The target was an HxlR-type helix-turn-helix protein from Bacilli, a member of a family of DNA-binding regulators. Its site was largely helical, with aromatic and aliphatic side chains interspersed with charged ones. The binder was a three-helix miniprotein of 73 residues.

Target sequence: MKSETENNCLTGDYGFENIERLVTMIGGKWKIQIIYHLSGNPNIRYGQLKRKIPEVSHKILSAQLKDLEKDKLILRIEHDEVVPRVEYLLTELGRSLLPVYEVFGNWCDENKHIFRRVEI

Starting binder: MSEELRAIRERLLDRLEKVDAPEKAREAALEQLDEHIREIEEKGRPPTRKELQQAYLSAMFALMAAQMLEESQ

Predicted starting complex, target first:
């Protein structure tokens, strides 16, 4: 039996790297909240988004948005108008994460003994 | 502990050293994995691929959820 051709448990990739990458991409409180607000408010402006997540600092929100854009989960649209206007929207990839967050939330509900307050 | 279970546990530990996460989140992830390992070992047979995947996924979910709790402070 060759480990590389038969997905040996000791040497095979059971999708662990993909799971690890997903957690890095979407982990943390702020990215989940950003994605949910974008799903319900298409083309939201930065200030509107900040008001929906008042506890996040401007520094953190800006960095989170840059990470999400870099990972192609959101699009940043800059309108070339007299008063510059920046809007954000969820990409198809970003929208595809909504069912993933639902599964995660259900798992958290089933395992509350680990976590007291995981709000999605 | 089977060789497969040791391997996924070692993989988690290596991952936890590389992530920027609070100790509490690391502890939650490891505790979740060890709980799954204990359940798998109680069956008295080698773990299946699906059992290994689910154990690791559960640990990563625990890491993610604990990070959310810590960031809310």
């Amino acid at each position: 039996m060759k480990s590389e051709t038969e997905n040996n448990c000791l040497t095979g990739d059971y999708g662990f790297e993909n799971i690890e990458r997903l957690v890095t991409m979407i982990g943390g409180k702020w990215k989940i909240q950003i994605i949910y607000h974008l799903s319900g408010n298409p083309n939201i402006r930065y200030g509107q988004l900040k008001r929906k997540i008042p506890e996040v600092s401007h520094k953190i929100l800006s960095a989170q948005l840059k990470d999400l854009e870099k990972d192609k989960l959101i699009l940043r649209i800059e309108h070339d108008e007299v008063v510059p206007r920046v809007e954000y929207l969820l990409t198809e990839l970003g929208r595809s994460l909504l069912p993933v967050y639902e599964v995660f939330g259900n798992w958290c509900d089933e395992n509350k003994h680990i976590f007291r307050r995981v709000e999605i | 502990m089977s060789e497969e279970l040791r391997a996924i546990r070692e993989r988690l530990l290596d991952r936890l050293e590389k992530v920027d996460a609070p100790e509490k989140a690391r502890e939650a992830a490891l505790e979740q994995l060890d709980e799954h390992i204990r359940e798998i070992e109680e069956k008295g047979r080698p773990p299946t691929r699906k059992e290994l995947q689910q154990a690791y996924l559960s640990a990563m979910f625990a890491l993610m959820a604990a990070q959310m709790l810590e960031e809310s402070q």

Every structure and binding effect described here was predicted by computation, and none was measured.

At the start, binder helix 3 lay along the target's Tyr14, Ile19, Val23, Phe104, Trp107 and Phe115. Helix 1 met the target's Phe16, Glu20 and Thr24, and helix 2 touched its Ile114. Each mutant was made from, and compared with, the best design so far, called the incumbent.

## Mutant 1: R11M and A65L

Let's talk about R11M with A65L. The pair hurt predicted binding and was discarded. Binder Arg11 had rested on target Phe16 and formed a salt bridge with Glu20, while binder Ala65 had sat against target Phe104 and Phe115. The mutant could not be placed reliably, so the lost charge and the added bulk both remained possible causes.

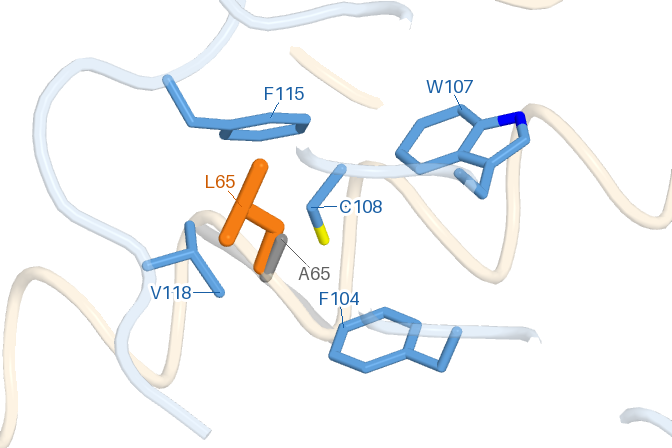
A65L laid onto the earlier design's pose near target Phe104, Trp107 and Phe115, with the old side chain gray, the new one orange and target residues blue. Here and below, any dashes link polar atoms that lie close in one sampled model; a bond that most other predictions lack is treated as absent in the text.

## Mutant 2: R15Q and F61M

For R15Q with F61M, the computed verdict was an improved binder, which became the incumbent. On helix 1, Gln15 still touched target Glu20 but lacked arginine's hydrogen bonds to that residue's backbone and to Thr24. On helix 3, Met61 met target Phe104 and Trp107 as phenylalanine had. These contacts did not explain the gain.

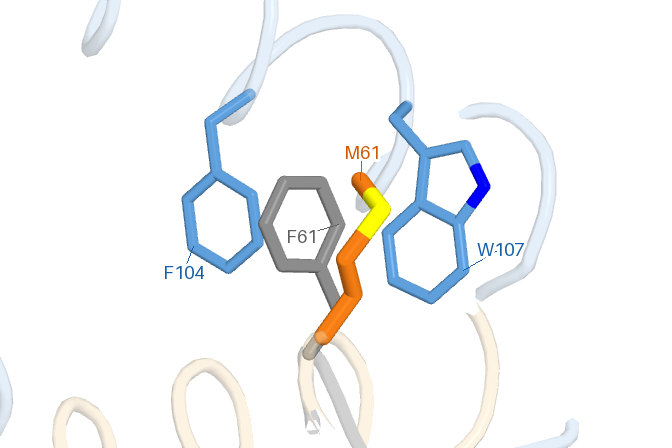
F61M beside target Phe104 and Trp107.

## Mutant 3: M68D

M68D, applied to the incumbent, yielded a looser predicted binder. Met68 on helix 3 had nestled against target Ile32 and Phe104. No dependable pose emerged for the mutant, but a short, charged aspartate probably suited those oily neighbors poorly.

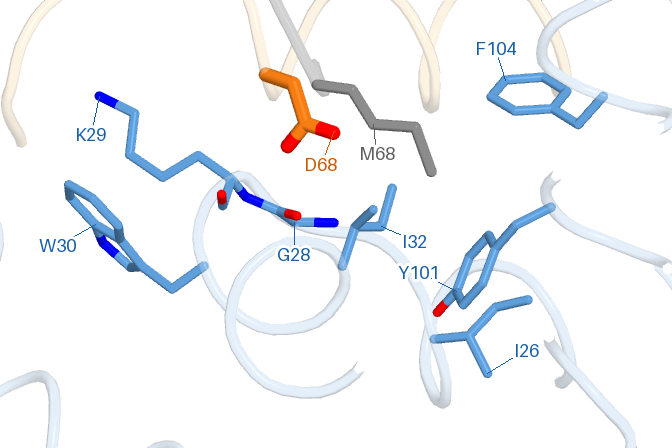
M68D near target Lys29, Ile32 and Phe104.

## Mutant 4: L57W

The L57W mutant brought no predicted gain or loss, so leucine stayed. Leu57 on helix 3 had touched target Ile19. Tryptophan also reached the target's Gly15 and Phe16 and hydrogen-bonded to the Gly15 backbone, so extra contact alone did not make a better design.

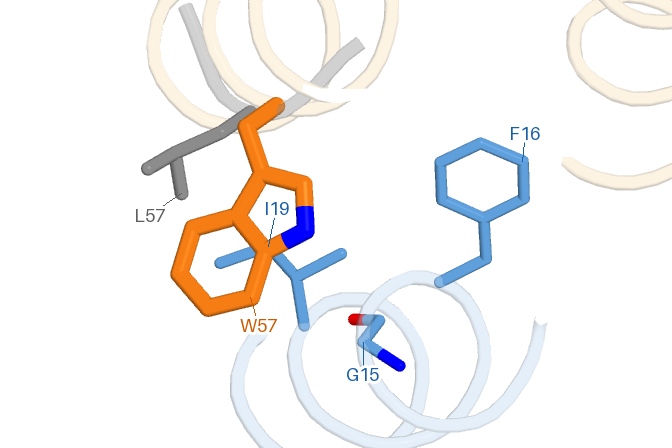
L57W with target Gly15, Phe16 and Ile19.

## Mutant 5: M60R

Consider M60R, which badly hurt predicted binding. Met60 on helix 3 had lain across target Ile19, Glu20 and Val23. Arginine might seem a partner for that glutamate, but burying a charge beside the hydrophobic residues probably cost too much. The mutant's placement was too uncertain to confirm this.

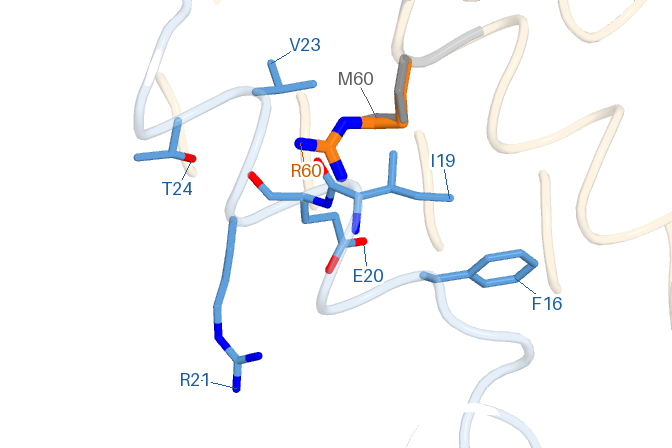
M60R laid onto the earlier design's pose near target Ile19, Glu20 and Val23.

## Mutant 6: Y56M

The computed verdict on Y56M was a severely impaired binder. Tyr56 on helix 3 had pressed against target Phe16 and Glu20 and hydrogen-bonded to the latter. Methionine offers neither ring nor hydroxyl, a plausible reason for the loss, although no trustworthy structure was obtained.

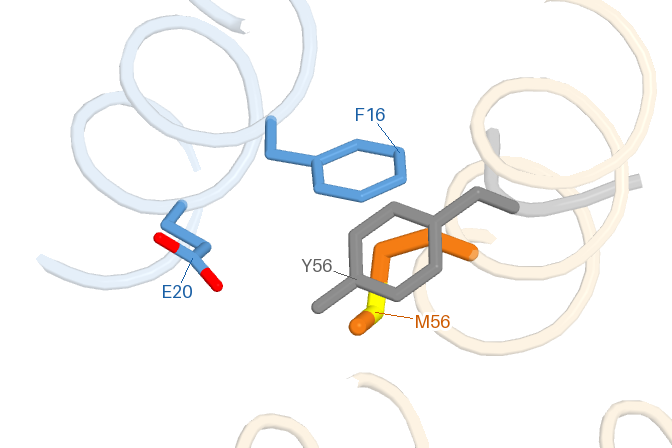
Y56M beside target Phe16 and Glu20.

## Mutant 7: A65I

Applying A65I yielded weaker modelled binding. Binder Ala65 had fitted its methyl group against target Phe104 and Phe115. The mutant's pose was uncertain, but this isolated change suggested little room for a larger, branched side chain.

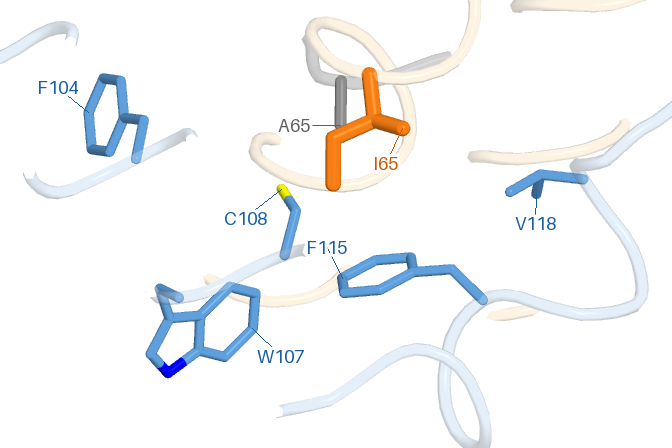
A65I among target Phe104, Trp107, Cys108 and Phe115.

## Mutant 8: L57V

The L57V mutant was predicted to bind about as well as the incumbent and was not kept. The shorter Val57 lost steady contact with target Ile19, while binder Ile8 picked up target Leu10. The contact at position 57 appeared dispensable.

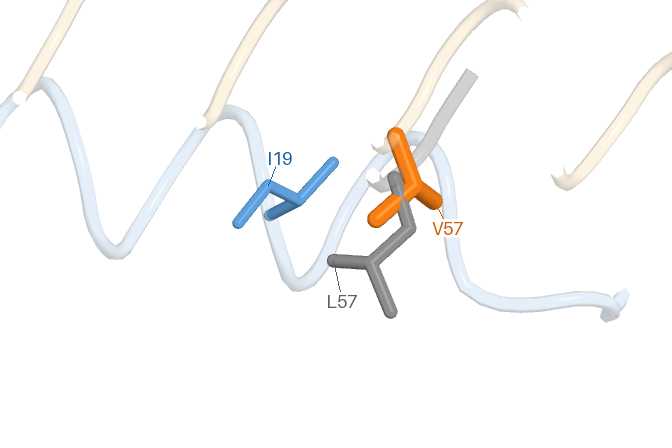
L57V near target Ile19.

## Mutant 9: L57M

Let's turn to L57M. It left expected binding essentially unchanged, and leucine again stayed. Methionine leaned on target Ile19 just as leucine had, adding to the evidence that this position tolerated varied hydrophobic shapes.

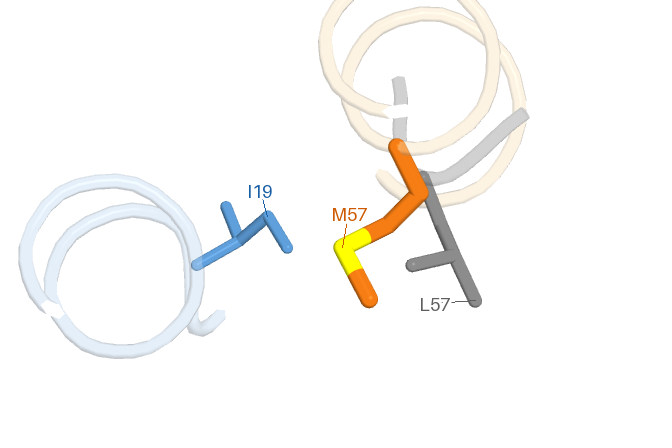
L57M beside target Ile19.

## Mutant 10: V19R and M61F

For V19R with M61F, the predicted verdict was an improved binder, and both changes were carried forward. Val19 on helix 1 had made no lasting contact, whereas Arg19 hydrogen-bonded to target Thr24 and the Glu20 backbone, the former partners of binder Arg15. The restored Phe61 kept methionine's contacts with target Phe104 and Trp107. The new hydrogen bonds offered a plausible explanation, but neither change was tested alone.

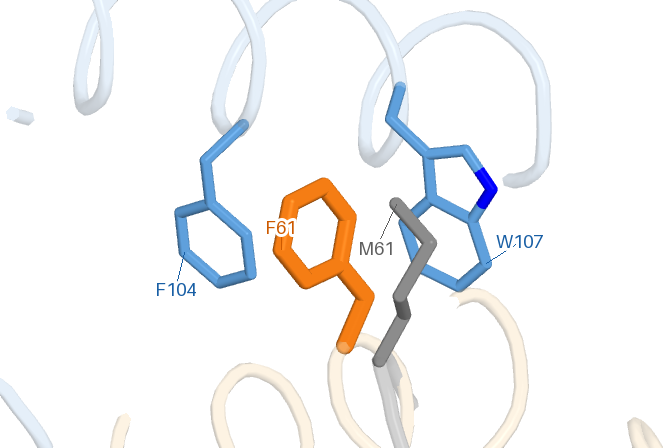
M61F beside target Phe104 and Trp107.

## Mutant 11: Q32A

Q32A, applied to this binder, yielded much tighter predicted binding and a new incumbent. Gln32 on helix 2 had rested on target Trp107 and Ile114, which alanine only grazed. Other contacts appeared, however: binder Glu31 met target Ile114, binder Ser58 hydrogen-bonded to target Trp107, and binder Ala62 settled against the same tryptophan. Trimming the side chain probably let helices 2 and 3 sit closer to the target.

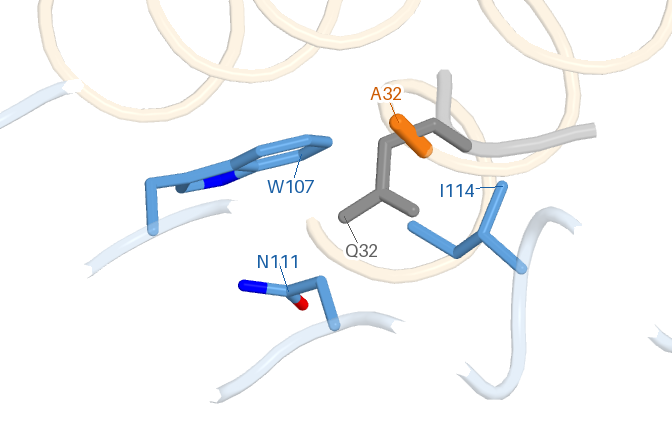
Q32A near target Trp107, Asn111 and Ile114.

## Mutant 12: A28R and E35D

The mutant with A28R and E35D bound worse in the prediction and was dropped. On helix 2, Arg28 kept alanine's contact with target Phe115 and added packing and a backbone hydrogen bond at Ile114. Binder Glu35 had hydrogen-bonded to target His113 and formed a salt bridge with Arg117, but the shorter aspartate merely brushed the histidine. Binder Glu31 and Tyr56 also lost target Ile114 and Ile19, respectively. These losses may have outweighed the additions.

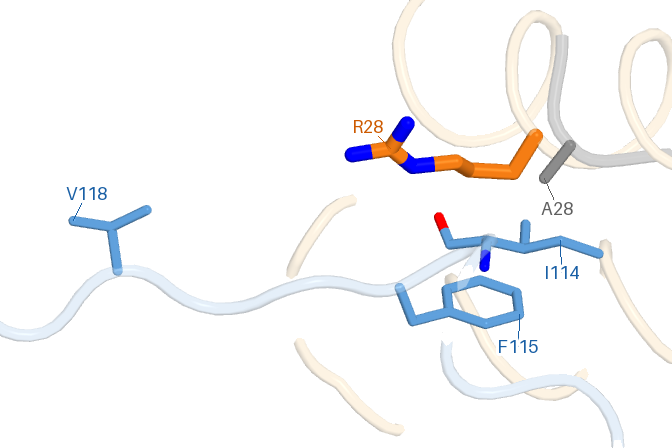
A28R with target Ile114, Phe115 and Val118.

## Mutant 13: E35R

Let's talk about E35R, which hurt predicted binding. Binder Arg35 still hydrogen-bonded to target His113, but lost glutamate's packing there and its salt bridge with target Arg117. Together with the aspartate mutant, this suggested that both negative charge and reach mattered.

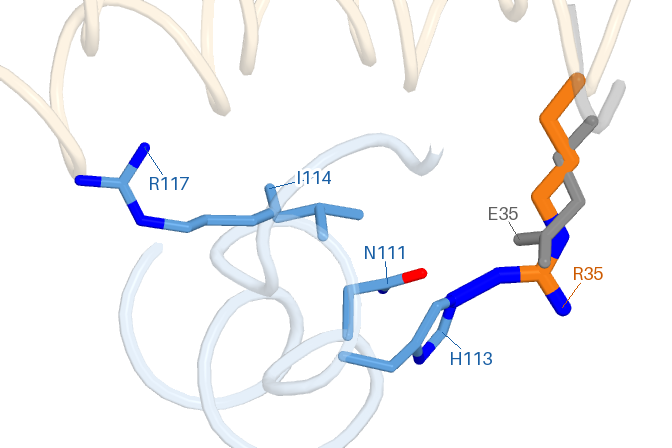
E35R near target His113, Ile114 and Arg117.

## Mutant 14: E3A and R19M

The computed verdict on E3A with R19M was a greatly impaired binder. Binder position 3 had no steady target contact before or after. Met19 traded arginine's hydrogen bonds to target Glu20 and Thr24 for contact with Val23. Elsewhere, binder Gln67 gained target Gly28, and binder Glu31 lost target Ile114. The missing hydrogen bonds were the likelier cause, though E3A could not be excluded.

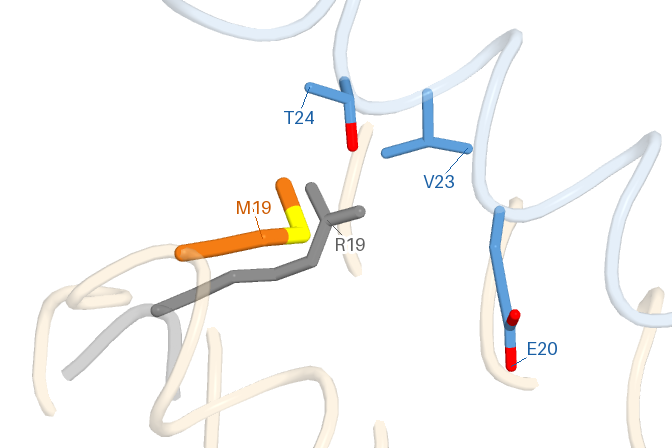
R19M with target Glu20, Val23 and Thr24.

## Mutant 15: R11K and A32V

R11K and A32V together yielded a looser predicted binder. Binder Lys11 preserved arginine's contact with target Phe16 and its salt bridge to Glu20. Binder Val32 touched target Trp107 and Ile114 more fully than alanine had, yet its helix 2 neighbors lost packing against target Ile114 and Phe115 and a hydrogen bond to His113. Valine may have propped the helix away, although lysine's share was unknown.

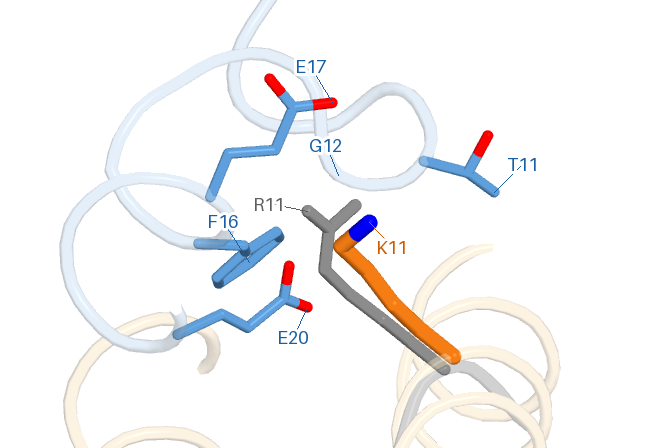
R11K near target Phe16, Glu17 and Glu20.

## Mutant 16: M64F

The M64F mutant was dropped, with far worse expected binding. Met64 on helix 3 had fitted against target Val23, Gly27 and Phe104. The ring lost Val23 and added the target's Ile26, Ile32 and Tyr101, while binder Ser58 and Ala62 lost their hydrogen bond and packing with target Trp107. Rigid bulk probably disturbed the seating of the helix.

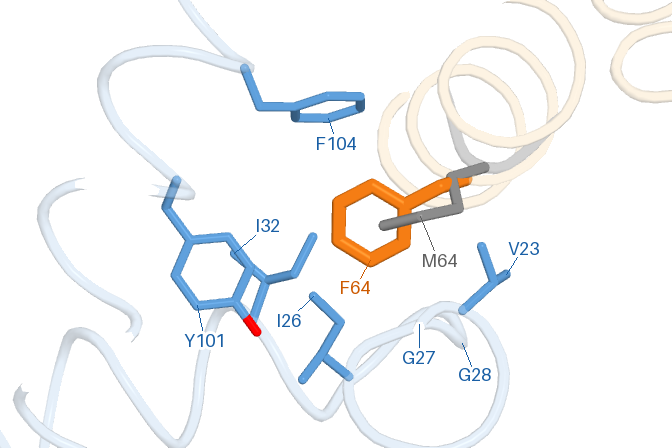
M64F among target Val23, Ile26, Ile32, Tyr101 and Phe104.

## Mutant 17: Q53K

Consider Q53K, which made no clear difference to predicted binding and was not kept. Gln53 on helix 3 had lain against target Tyr14 and hydrogen-bonded to its backbone. Lysine only skimmed target Tyr14, Phe16 and Ile19, so that bond apparently contributed little.

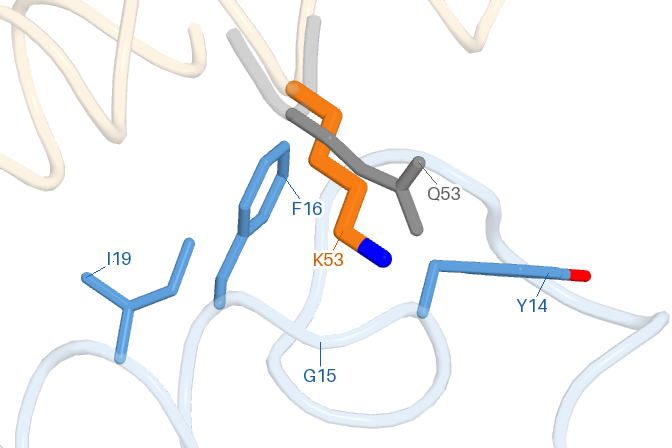
Q53K near target Tyr14, Phe16 and Ile19.

## Mutant 18: M64D

For M64D, the modelled verdict was a severely impaired binder. Aspartate retained target Gly27 and Phe104 and hydrogen-bonded to the Gly28 backbone, but lost Val23. Binder Met68 also lost target Ile32. A new salt bridge from binder Glu27 to target Arg117 did not compensate, probably because stripping water from a carboxylate in a hydrophobic pocket is costly.

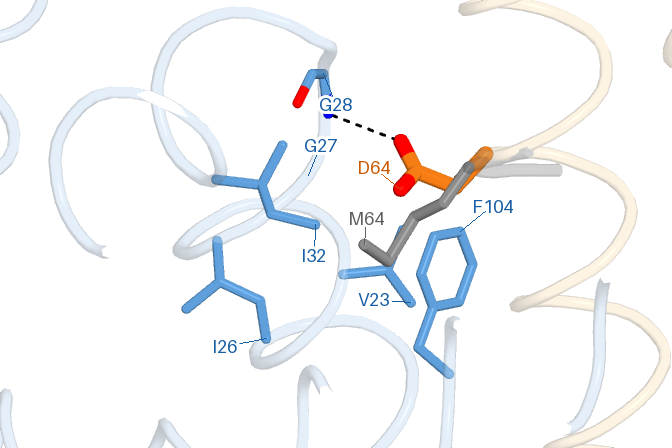
M64D among target Val23, Gly27, Gly28 and Phe104.

## Mutant 19: E31M and A65L

E31M and A65L, applied together, yielded a far looser predicted binder. On helix 2, Met31 touched target His113 and Ile114 but gave up glutamate's salt bridge with Arg117. Binder Leu65 added target Trp107 and Cys108 to alanine's contacts. Crowding would fit the earlier results at position 65, but the lost salt bridge may also have mattered.

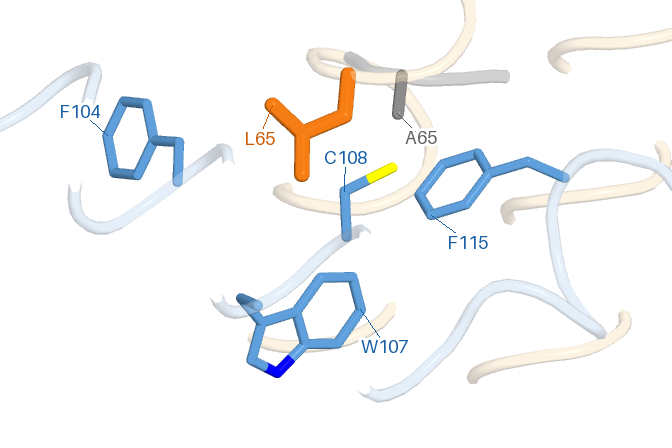
A65L among target Phe104, Trp107, Cys108 and Phe115.

## The final design and its lessons

The best design was mutant 11, which differed from the start by R15Q, V19R and Q32A and was predicted to bind far better.

Final binder: MSEELRAIRERLLDQLEKRDAPEKAREAALEALDEHIREIEEKGRPPTRKELQQAYLSAMFALMAAQMLEESQ

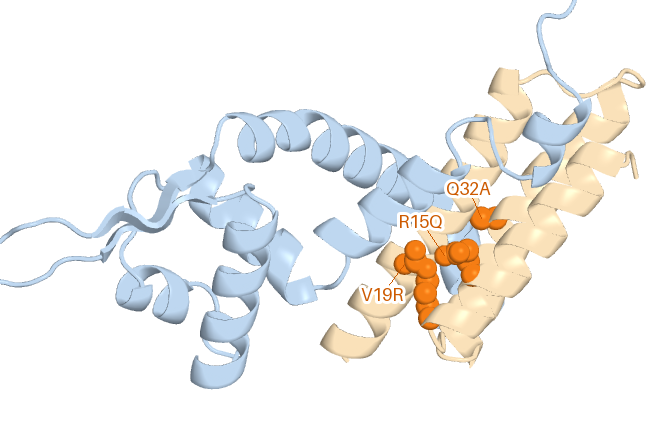
The final complex, with the target pale blue, the binder pale orange and side chains that differ from the start as orange spheres.

The predictions favored a closely fitted hydrophobic face on binder helix 3. This meant Tyr56, with its ring and hydroxyl, against target Phe16 and Glu20, flexible methionines at 60, 64 and 68, and a small alanine at 65. Position 57 tolerated several hydrophobic residues and position 53 accepted lysine, while phenylalanine and methionine at 61 were never compared in isolation.

Around that face, the favored design had Arg19 hydrogen-bonding to target Glu20 and Thr24, a positive residue at 11 near that same glutamate, and binder glutamates at 31 and 35 facing target Arg117. Of these, only position 35 was tested alone. A small residue at 32 gave the clearest predicted gain. The predictions argued against charge at 60, 64 or 68, positive charge at 35, and extra bulk at 32, 64 or 65, even where the larger side chain touched more of the target.